The binder covered a largely helical surface on a DUF1127 domain-containing protein from Rhodobacterales. A short, acidic helix and the loop after it formed one part of the site, and the flanking helices offered a mixture of leucines and charged side chains. The binder was an antibody Fv, made of a heavy and a light variable domain.

Target sequence: MAHVISTAHSTQSLTARIRAAVASLADSWGKAREFQRTYNELDALSDHELSDIGVRRDDIADLSRRHVYG

Starting design: VH: EVQLVESGGGLVKPGGSLRLSCAASGFTVSDYYMHWVRQTPEKRLEWVATIVPGINLTYFPDSVKGRFTISRDNAKNSLYLQMNSLRAEDTAVYYCARQAPRELLSEDNQYFVWGQGTTVTVSS VL: DIVMTQTPLSLSVTPGQPASISCKSSQRLVDSDGDNLLNWYLQKPGQSPQLLIYYASTRASGVPDRFSGSGSGTDFTLKISRVEAEDVGVYYCMQTYSLPWTFGGGTKVEIK

A model of the two together, with the target as the first chain:
Amino acid sequence: MAHVISTAHSTQSLTARIRAAVASLADSWGKAREFQRTYNELDALSDHELSDIGVRRDDIADLSRRHVYG
Amino acid sequence: EVQLVESGGGLVKPGGSLRLSCAASGFTVSDYYMHWVRQTPEKRLEWVATIVPGINLTYFPDSVKGRFTISRDNAKNSLYLQMNSLRAEDTAVYYCARQAPRELLSEDNQYFVWGQGTTVTVSS
Amino acid sequence: DIVMTQTPLSLSVTPGQPASISCKSSQRLVDSDGDNLLNWYLQKPGQSPQLLIYYASTRASGVPDRFSGSGSGTDFTLKISRVEAEDVGVYYCMQTYSLPWTFGGGTKVEIK
């Protein structure tokens, strides 16, 4: 039996890497959009509204990043 | 008179789901910060969820993030907590709470009001 | 996360005598308006918590004036000038300065 499995494995490995790259790009776009939406919603609040929920205006970027990326 | 009455607690197995309800009277839910706070069997208090008035901006601590969702139904003047993938450590009495925005704070409008509580037990 | 440390864990008080409860935070709780974002709650036996003090020193509506809150920054105190039988329960402090909001571990007050 020839090494047909090796050739098929190489083809499937390349295809799997392309699918992983596309999925990673789609996930990155989703996270970037969620970050921007969260940031914009917090930034639209007044300083008093932010303080009511335990947020400082200087912390909006960090809070939005933690909300989306952990 | 401001009242908050929770319901929907019960016994559930680990990995299960429950939906808690909080019926509000004497105020309009969408005008206030609304929260869920739980009290463990050890009597420790833990903040669980917040929803901001007027919009659907919501916040959760890491311990429940991704498993719990807070929402409101303005037509029924009610607050909800959807709890998924429940764990033994989620066993607690769950309270809903109302926080007055600073602009609405007055002698006749309490800063922070707690509900009655509903018990959730997560056990095999 | 801001750690809230309450002392003592329990108090046993003769009726009519004063009581004092300490709450210390791991960082300052002062917002840009100068307000200390620290609340005190009482949970009486079999009841839900009720607000006593907010902004460190402002008494909630309907709370007797024998309850007072003081302190700023990281050190806060709840005082009961003359403890009554109805004051029995567990007292909690809570900070709302930064998410996640955190509570003290509680102080149980009993009558002896």
């Amino acid at each position: 039996m020839a090494h047909v499995i090796s050739t098929a494995h190489s083809t499937q490995s390349l295809t799997a890497r392309i699918r992983a790259a596309v999925a990673s790009l789609a996930d990155s776009w989703g996270k970037a959009r969620e970050f921007q939406r969260t940031y914009n919603e917090l930034d639209a609040l007044s300083d008093h509204e932010l303080s009511d929920i335990g947020v400082r205006r200087d912390d909006i970027a960090d809070l939005s990043r933690r909300h989306v990326y952990g | 008179e401001v009242q908050l009455v929770e319901s929907g607690g019960g016994l559930v197995k680990p990995g299960g789901s429950l939906r808690l309800s909080c019926a509000a009277s004497g105020f309009t839910v969408s005008d206030y910060y609304m929260h869920w706070v739980r009290q463990t069997p050890e009597k420790r208090l833990e903040w669980v969820a917040t929803i901001v008035p007027g919009i659907n901006l919501t916040y959760f601590p890491d311990s429940v993030k991704g498993r719990f969702t807070i929402s409101r139904d303005n037509a029924k003047n009610s607050l909800y907590l959807q709890m998924n993938s429940l764990r033994a450590e989620d066993t607690a009495v769950y309270y809903c709470a109302r926080q007055a925005p600073r602009e609405l704070l007055s002698e006749d409008n309490q800063y922070f009001v707690w509900g009655q509580g509903t018990t959730v037990t997560v056990s095999s | 996360d801001i750690v809230m440390t309450q002392t003592p864990l329990s108090l046993s008080v003769t009726p009519g005598q004063p009581a004092s409860i300490s709450c210390k935070s791991s960082q300052r709780l002062v917002d840009s308006d100068g307000d200390n974002l620290l609340n005190w709650y009482l949970q009486k036996p079999g009841q839900s918590p009720q607000l006593l003090i907010y902004y460190a020193s402002t008494r909630a509506s309907g709370v007797p004036d024998r309850f007072s809150g003081s302190g700023s920054g990281t050190d806060f105190t709840l005082k009961i000038s003359r403890v009554e039988a109805e004051d029995v329960g567990v007292y909690y402090c809570m900070q709302t300065y930064s998410l996640p909001w955190t509570f003290g571990g509680g102080t149980k007050v009993e009558i002896k």

Residues were numbered sequentially along each chain, not by an antibody convention. All structures and binding outcomes were computed predictions, with no experiment behind them.

## Heavy E103Q

Judged against the starting design, the first running best, heavy E103Q conferred no change in predicted binding. Glu103, in CDR-H3, had placed a negative charge near the target's Asp52, whereas the neutral Gln103 only grazed the target's Glu49. Since removing the like charge brought no benefit, the repulsion had probably cost little. The mutation was not kept.

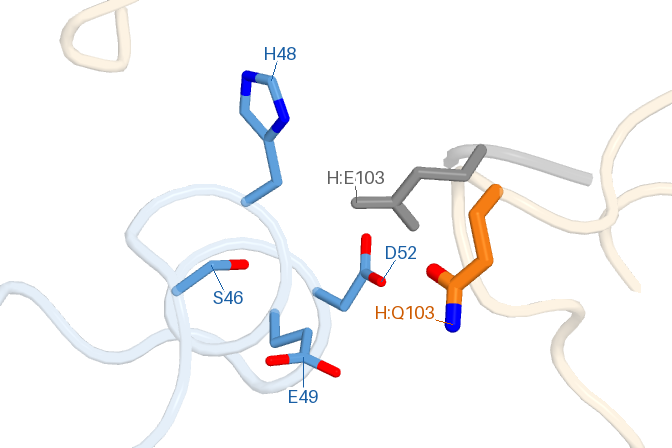
Heavy E103Q, with the old side chain in gray, the new one in orange, and target Ser46, His48, Glu49 and Asp52 in blue. Here and below, any dashes link polar atoms that lie close in one sampled model; some don't hold up in repeat predictions, and the text doesn't count them.

## Light W101L

The predicted effect of light W101L on binding was negative. Trp101, in CDR-L3, had rested against the target's Ile53, but the leucine could not be placed reliably. The broad indole ring probably covered Ile53 in a way that a smaller hydrophobic group could not. Tryptophan was retained.

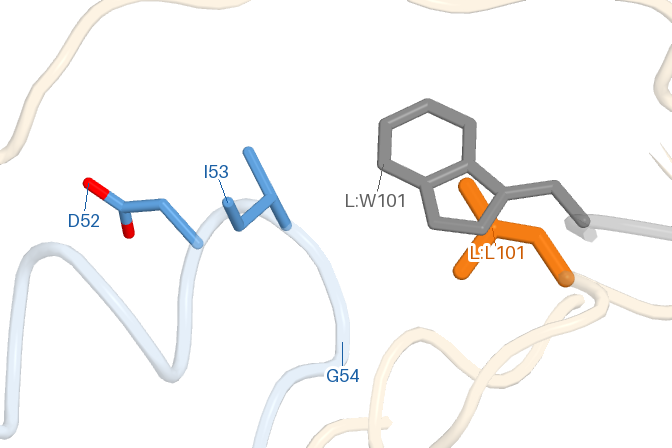
Light W101L beside target Asp52, Ile53 and Gly54.

## Heavy Q99N

With heavy Q99N, modelled target engagement fell far below that of the running best. Gln99, in CDR-H3, had formed a hydrogen bond to the backbone of the target's Asp52, while the position of Asn99 was uncertain. Asparagine carries the same amide on a side chain one carbon shorter, so it may have been unable to reach that backbone. Glutamine stayed.

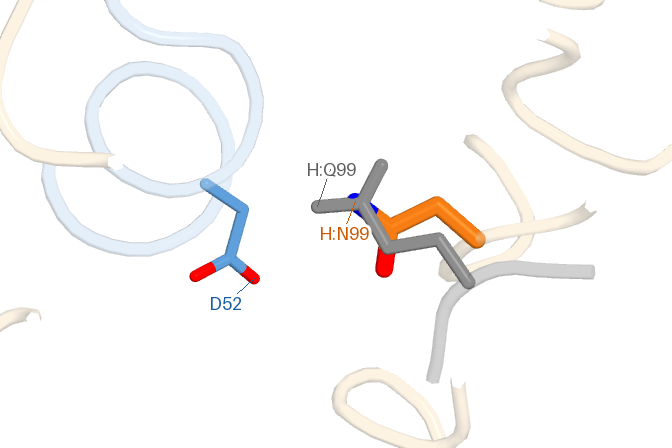
Heavy Q99N beside target Asp52.

## Heavy P101K

In models of the complex, the heavy P101K mutant bound more favorably than the running best. Pro101, in CDR-H3, had made only marginal contact with the target's Asp52. Lys101 formed a salt bridge with the target's Glu49, on the same acidic helix. The gain may have come from a side chain long enough to reach Glu49, from releasing proline's constraint on the loop, or both. This mutant became the running best.

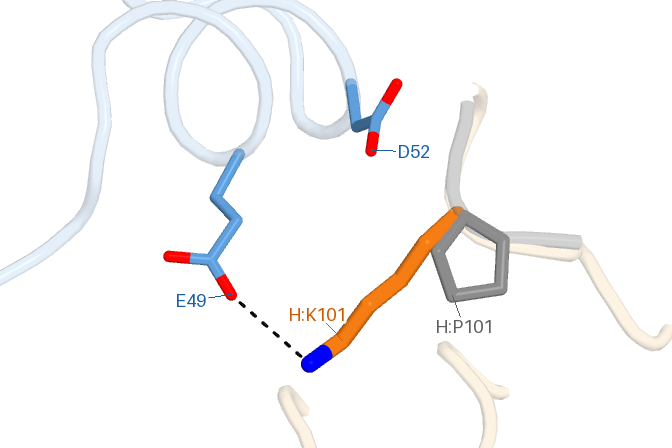
Heavy P101K with target Glu49 and Asp52.

## Heavy N56T

Heavy N56T gave a better predicted binder. Asn56, in CDR-H2, had scarcely met the target's Glu41. Thr56 lay against that glutamate, hydrogen-bonded to it through both side chain and backbone, and also bonded to the target's Arg37. The backbone of neighboring heavy Leu57 gained a hydrogen bond to Glu41 as well, suggesting that the benefit lay partly in how the loop sat against the helix. The mutation was carried forward with P101K.

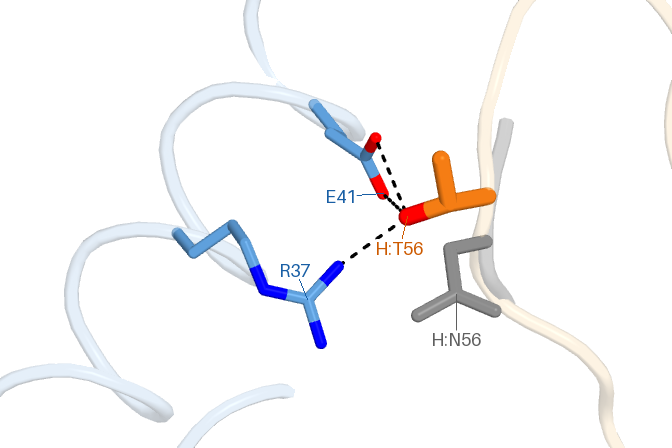
Heavy N56T with target Arg37 and Glu41.

## Heavy K101Y

Compared with the running best, heavy K101Y left computed binding about the same. The lysine's salt bridge to the target's Glu49 gave way to a tyrosine lying against the same residue. A positive charge therefore seemed dispensable here, since either side chain reached Glu49 and neither imposed proline's geometry. Lysine was retained.

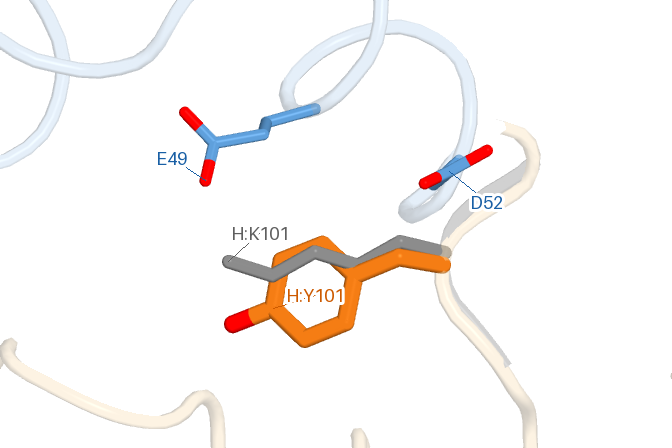
Heavy K101Y with target Glu49 and Asp52.

## Heavy L57F

The effect of heavy L57F on predicted binding was positive. Leu57, in CDR-H2, had contacted the target's Thr38, Glu41 and His67, with a backbone hydrogen bond to Glu41. Phe57 kept His67 but otherwise settled against the target's Leu42 and Leu63, a more hydrophobic setting that plausibly suited an aromatic ring.

Nearby contacts shifted too. The backbones of heavy Thr58 and Phe60 gained hydrogen bonds to target His67 and Arg66, respectively, and heavy Tyr59 came against Arg66. Heavy Ile55 lost contact with target Leu45, and heavy Thr56 lost its bond to target Arg37. The mutant became the running best.

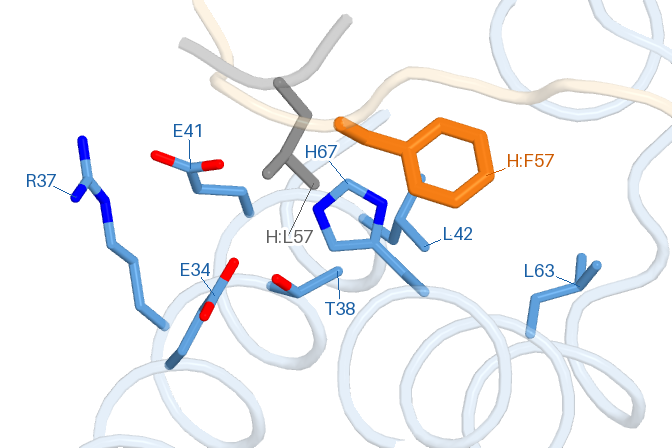
Heavy L57F among target residues including Thr38, Glu41, Leu42, Leu63 and His67.

## Heavy Y33R

Predicted target engagement with heavy Y33R was comparable to that of the running best. Tyr33, in CDR-H1, had hydrogen-bonded to the target's Asp52 and lain against both Asp52 and Ile53. Arg33 preserved the packing and formed a salt bridge with Asp52. Elsewhere, heavy Thr56 gained hydrogen bonds to target Thr38 and His67, and heavy Tyr111 to Asp52. The cost of stripping water from these polar groups may have offset the new bonds. Tyrosine stayed.

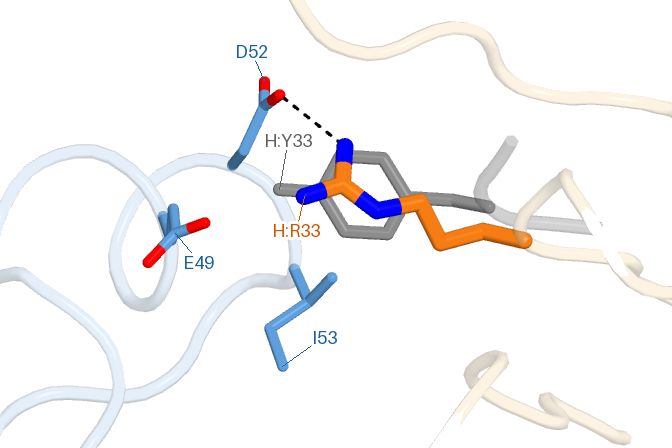
Heavy Y33R with target Glu49, Asp52 and Ile53.

## Heavy T56M

In the modelled complex, the heavy T56M mutant bound about as favorably as the running best. Thr56 had rested on the target's Arg37 and Glu41, whereas Met56 lay along Glu34 and Arg37, and heavy Ile55 gained contact with target Leu42. The side-chain hydrogen bond to Glu41 disappeared, but the backbone bond survived. The threonine hydroxyl thus appeared replaceable in this background. The mutation was not adopted.

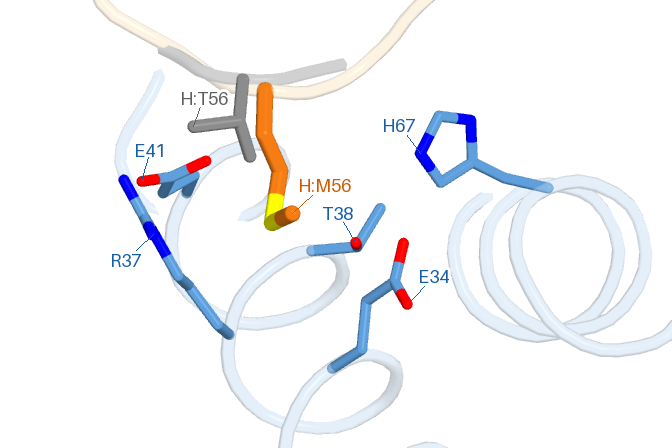
Heavy T56M with target Glu34, Arg37, Thr38, Glu41 and His67.

## Heavy I55T

Heavy I55T brought no appreciable change in predicted binding. At this CDR-H2 position, isoleucine and threonine both leaned on the target's Glu41. Each branches at the beta carbon, and the extra hydrophobic bulk of isoleucine apparently added little beside a charged residue. The running best was unchanged.

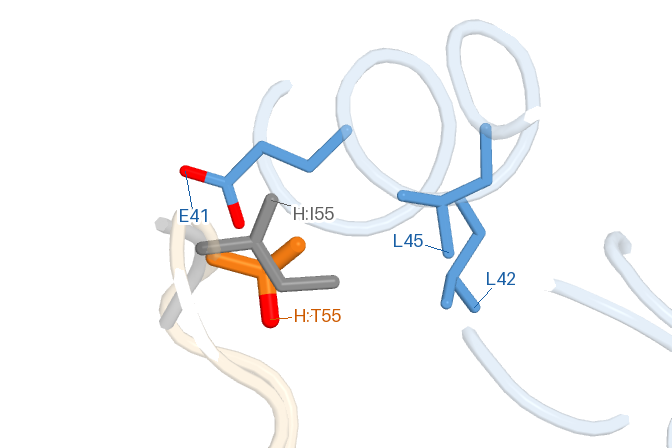
Heavy I55T with target Glu41, Leu42 and Leu45.

## Heavy Y59W

Judged against the running best, heavy Y59W made no real difference to computed binding. Tyr59, in CDR-H2, had lain against the target's Leu63 and Arg66, but Trp59 only brushed Leu63. Arg66 also lost its hydrogen bond with the heavy Phe60 backbone and its contact with heavy Lys65, which removed a pairing of like charges. Meanwhile the heavy Phe57 backbone bonded to target Glu41, and light Trp101 gained contact with target Asp52 and Gly54. Gains and losses may have cancelled, and tyrosine was kept.

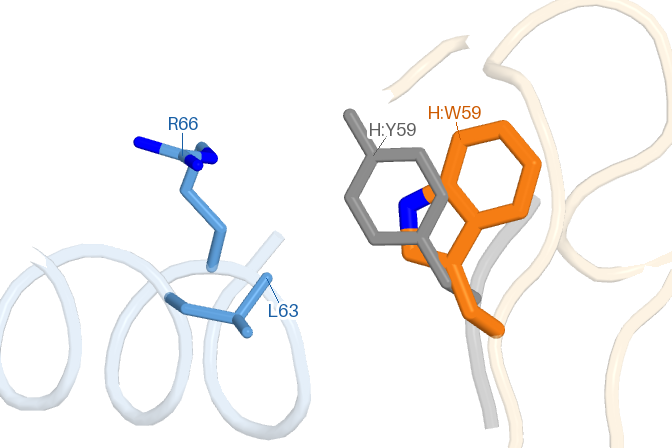
Heavy Y59W beside target Leu63 and Arg66.

## Light L37T

The predicted effect of light L37T on binding was neutral. Leu37, in CDR-L1, had only skimmed the target's Ser51 and Arg56, and Thr37 skimmed Ser51 alone. Light Asp31 gained packing against Ser51, while light Leu99 lost its packing against target Gly54. The position seemed peripheral, and leucine remained.

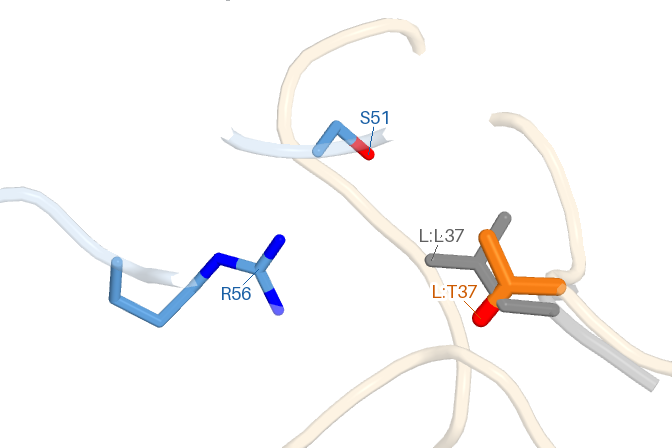
Light L37T beside target Ser51 and Arg56.

## Light S98V

With light S98V, modelled target engagement stayed close to that of the running best. Serine and valine at this CDR-L3 position each made only glancing contact with the target's Gly54, so the added hydrophobic surface probably found little to cover. Serine was retained.

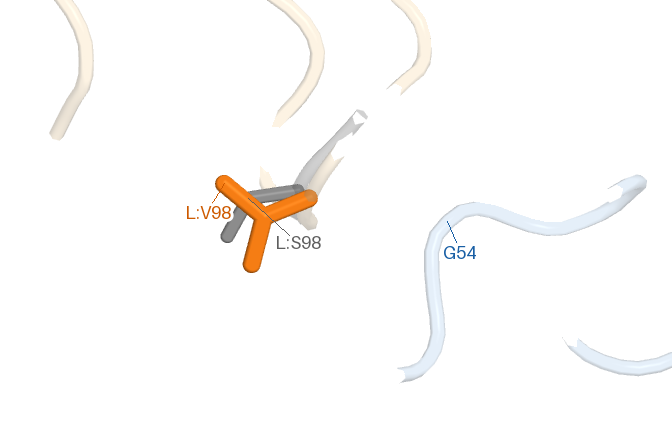
Light S98V beside target Gly54.

## Light S98L

In the computed complex, the light S98L mutant bound about as well as the running best. Where serine had grazed only the target's Gly54, leucine also approached Arg56 and Asp59, without engaging any of them closely. The heavy Phe57 backbone gained a hydrogen bond to target Glu41, while target Arg66 lost its packing with heavy Tyr59, its hydrogen bond with heavy Phe60 and its salt bridge with heavy Asp62. The contacts did not explain why these losses cost so little. The mutation was set aside.

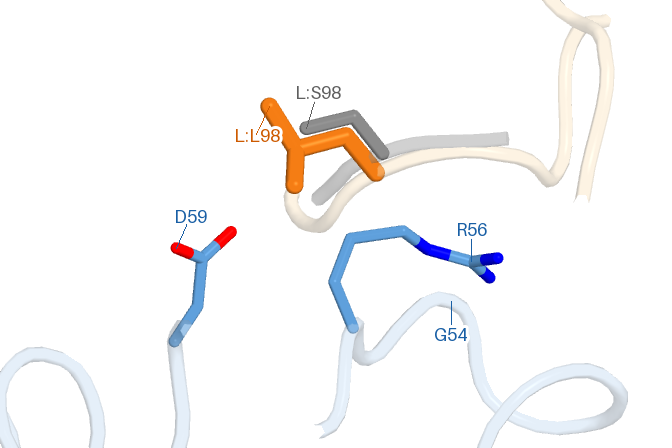
Light S98L with target Gly54, Arg56 and Asp59.

## Heavy R102K

Heavy R102K gave essentially no change in predicted binding. Arg102, in CDR-H3, had lain against the target's His48 and Asp52, hydrogen-bonded to Ser51 and formed a salt bridge with Asp52. Lys102 kept only the hydrogen bond from its own backbone to Asp52. That bond and a positive charge near the acidic helix may have sufficed, although the contacts alone would have suggested a loss. Arginine stayed.

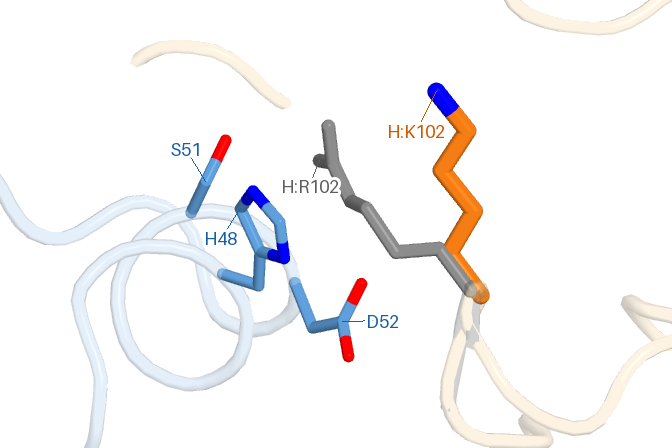
Heavy R102K with target His48, Ser51 and Asp52.

## The design and its target

The best design overall combined heavy P101K, N56T and L57F. It was predicted to bind far better than the start, with moderate confidence in the modelled interface.

Final design: VH: EVQLVESGGGLVKPGGSLRLSCAASGFTVSDYYMHWVRQTPEKRLEWVATIVPGITFTYFPDSVKGRFTISRDNAKNSLYLQMNSLRAEDTAVYYCARQAKRELLSEDNQYFVWGQGTTVTVSS VL: DIVMTQTPLSLSVTPGQPASISCKSSQRLVDSDGDNLLNWYLQKPGQSPQLLIYYASTRASGVPDRFSGSGSGTDFTLKISRVEAEDVGVYYCMQTYSLPWTFGGGTKVEIK

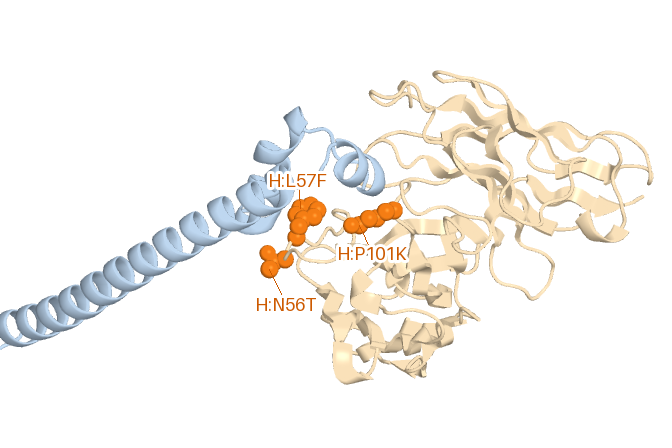
The whole final complex, with the target in pale blue, the binder in pale orange, and the side chains changed by heavy N56T, L57F and P101K as orange spheres.

The predictions favored a binder anchored on the target's Asp52 and Ile53, with a glutamine at heavy 99 to reach the Asp52 backbone and a broad aromatic, tryptophan, at light 101 to cover Ile53. Around them, heavy 33 accepted tyrosine or arginine, and heavy 102 arginine or lysine. Heavy 101 did best with a side chain that reached target Glu49, whether lysine or tyrosine.

On the flanking helices, the models favored phenylalanine at heavy 57, against target Leu42, Leu63 and His67, and a residue at heavy 56 whose backbone bonded to target Glu41, as threonine and methionine both allowed. Heavy 55, 59 and 103 and light 37 and 98 tolerated the mutations tried but gained nothing, and extra polar contacts did not by themselves ensure better predicted binding. The predictions argued against shortening heavy Gln99, shrinking light Trp101, or leaving proline at heavy 101, asparagine at heavy 56 or leucine at heavy 57.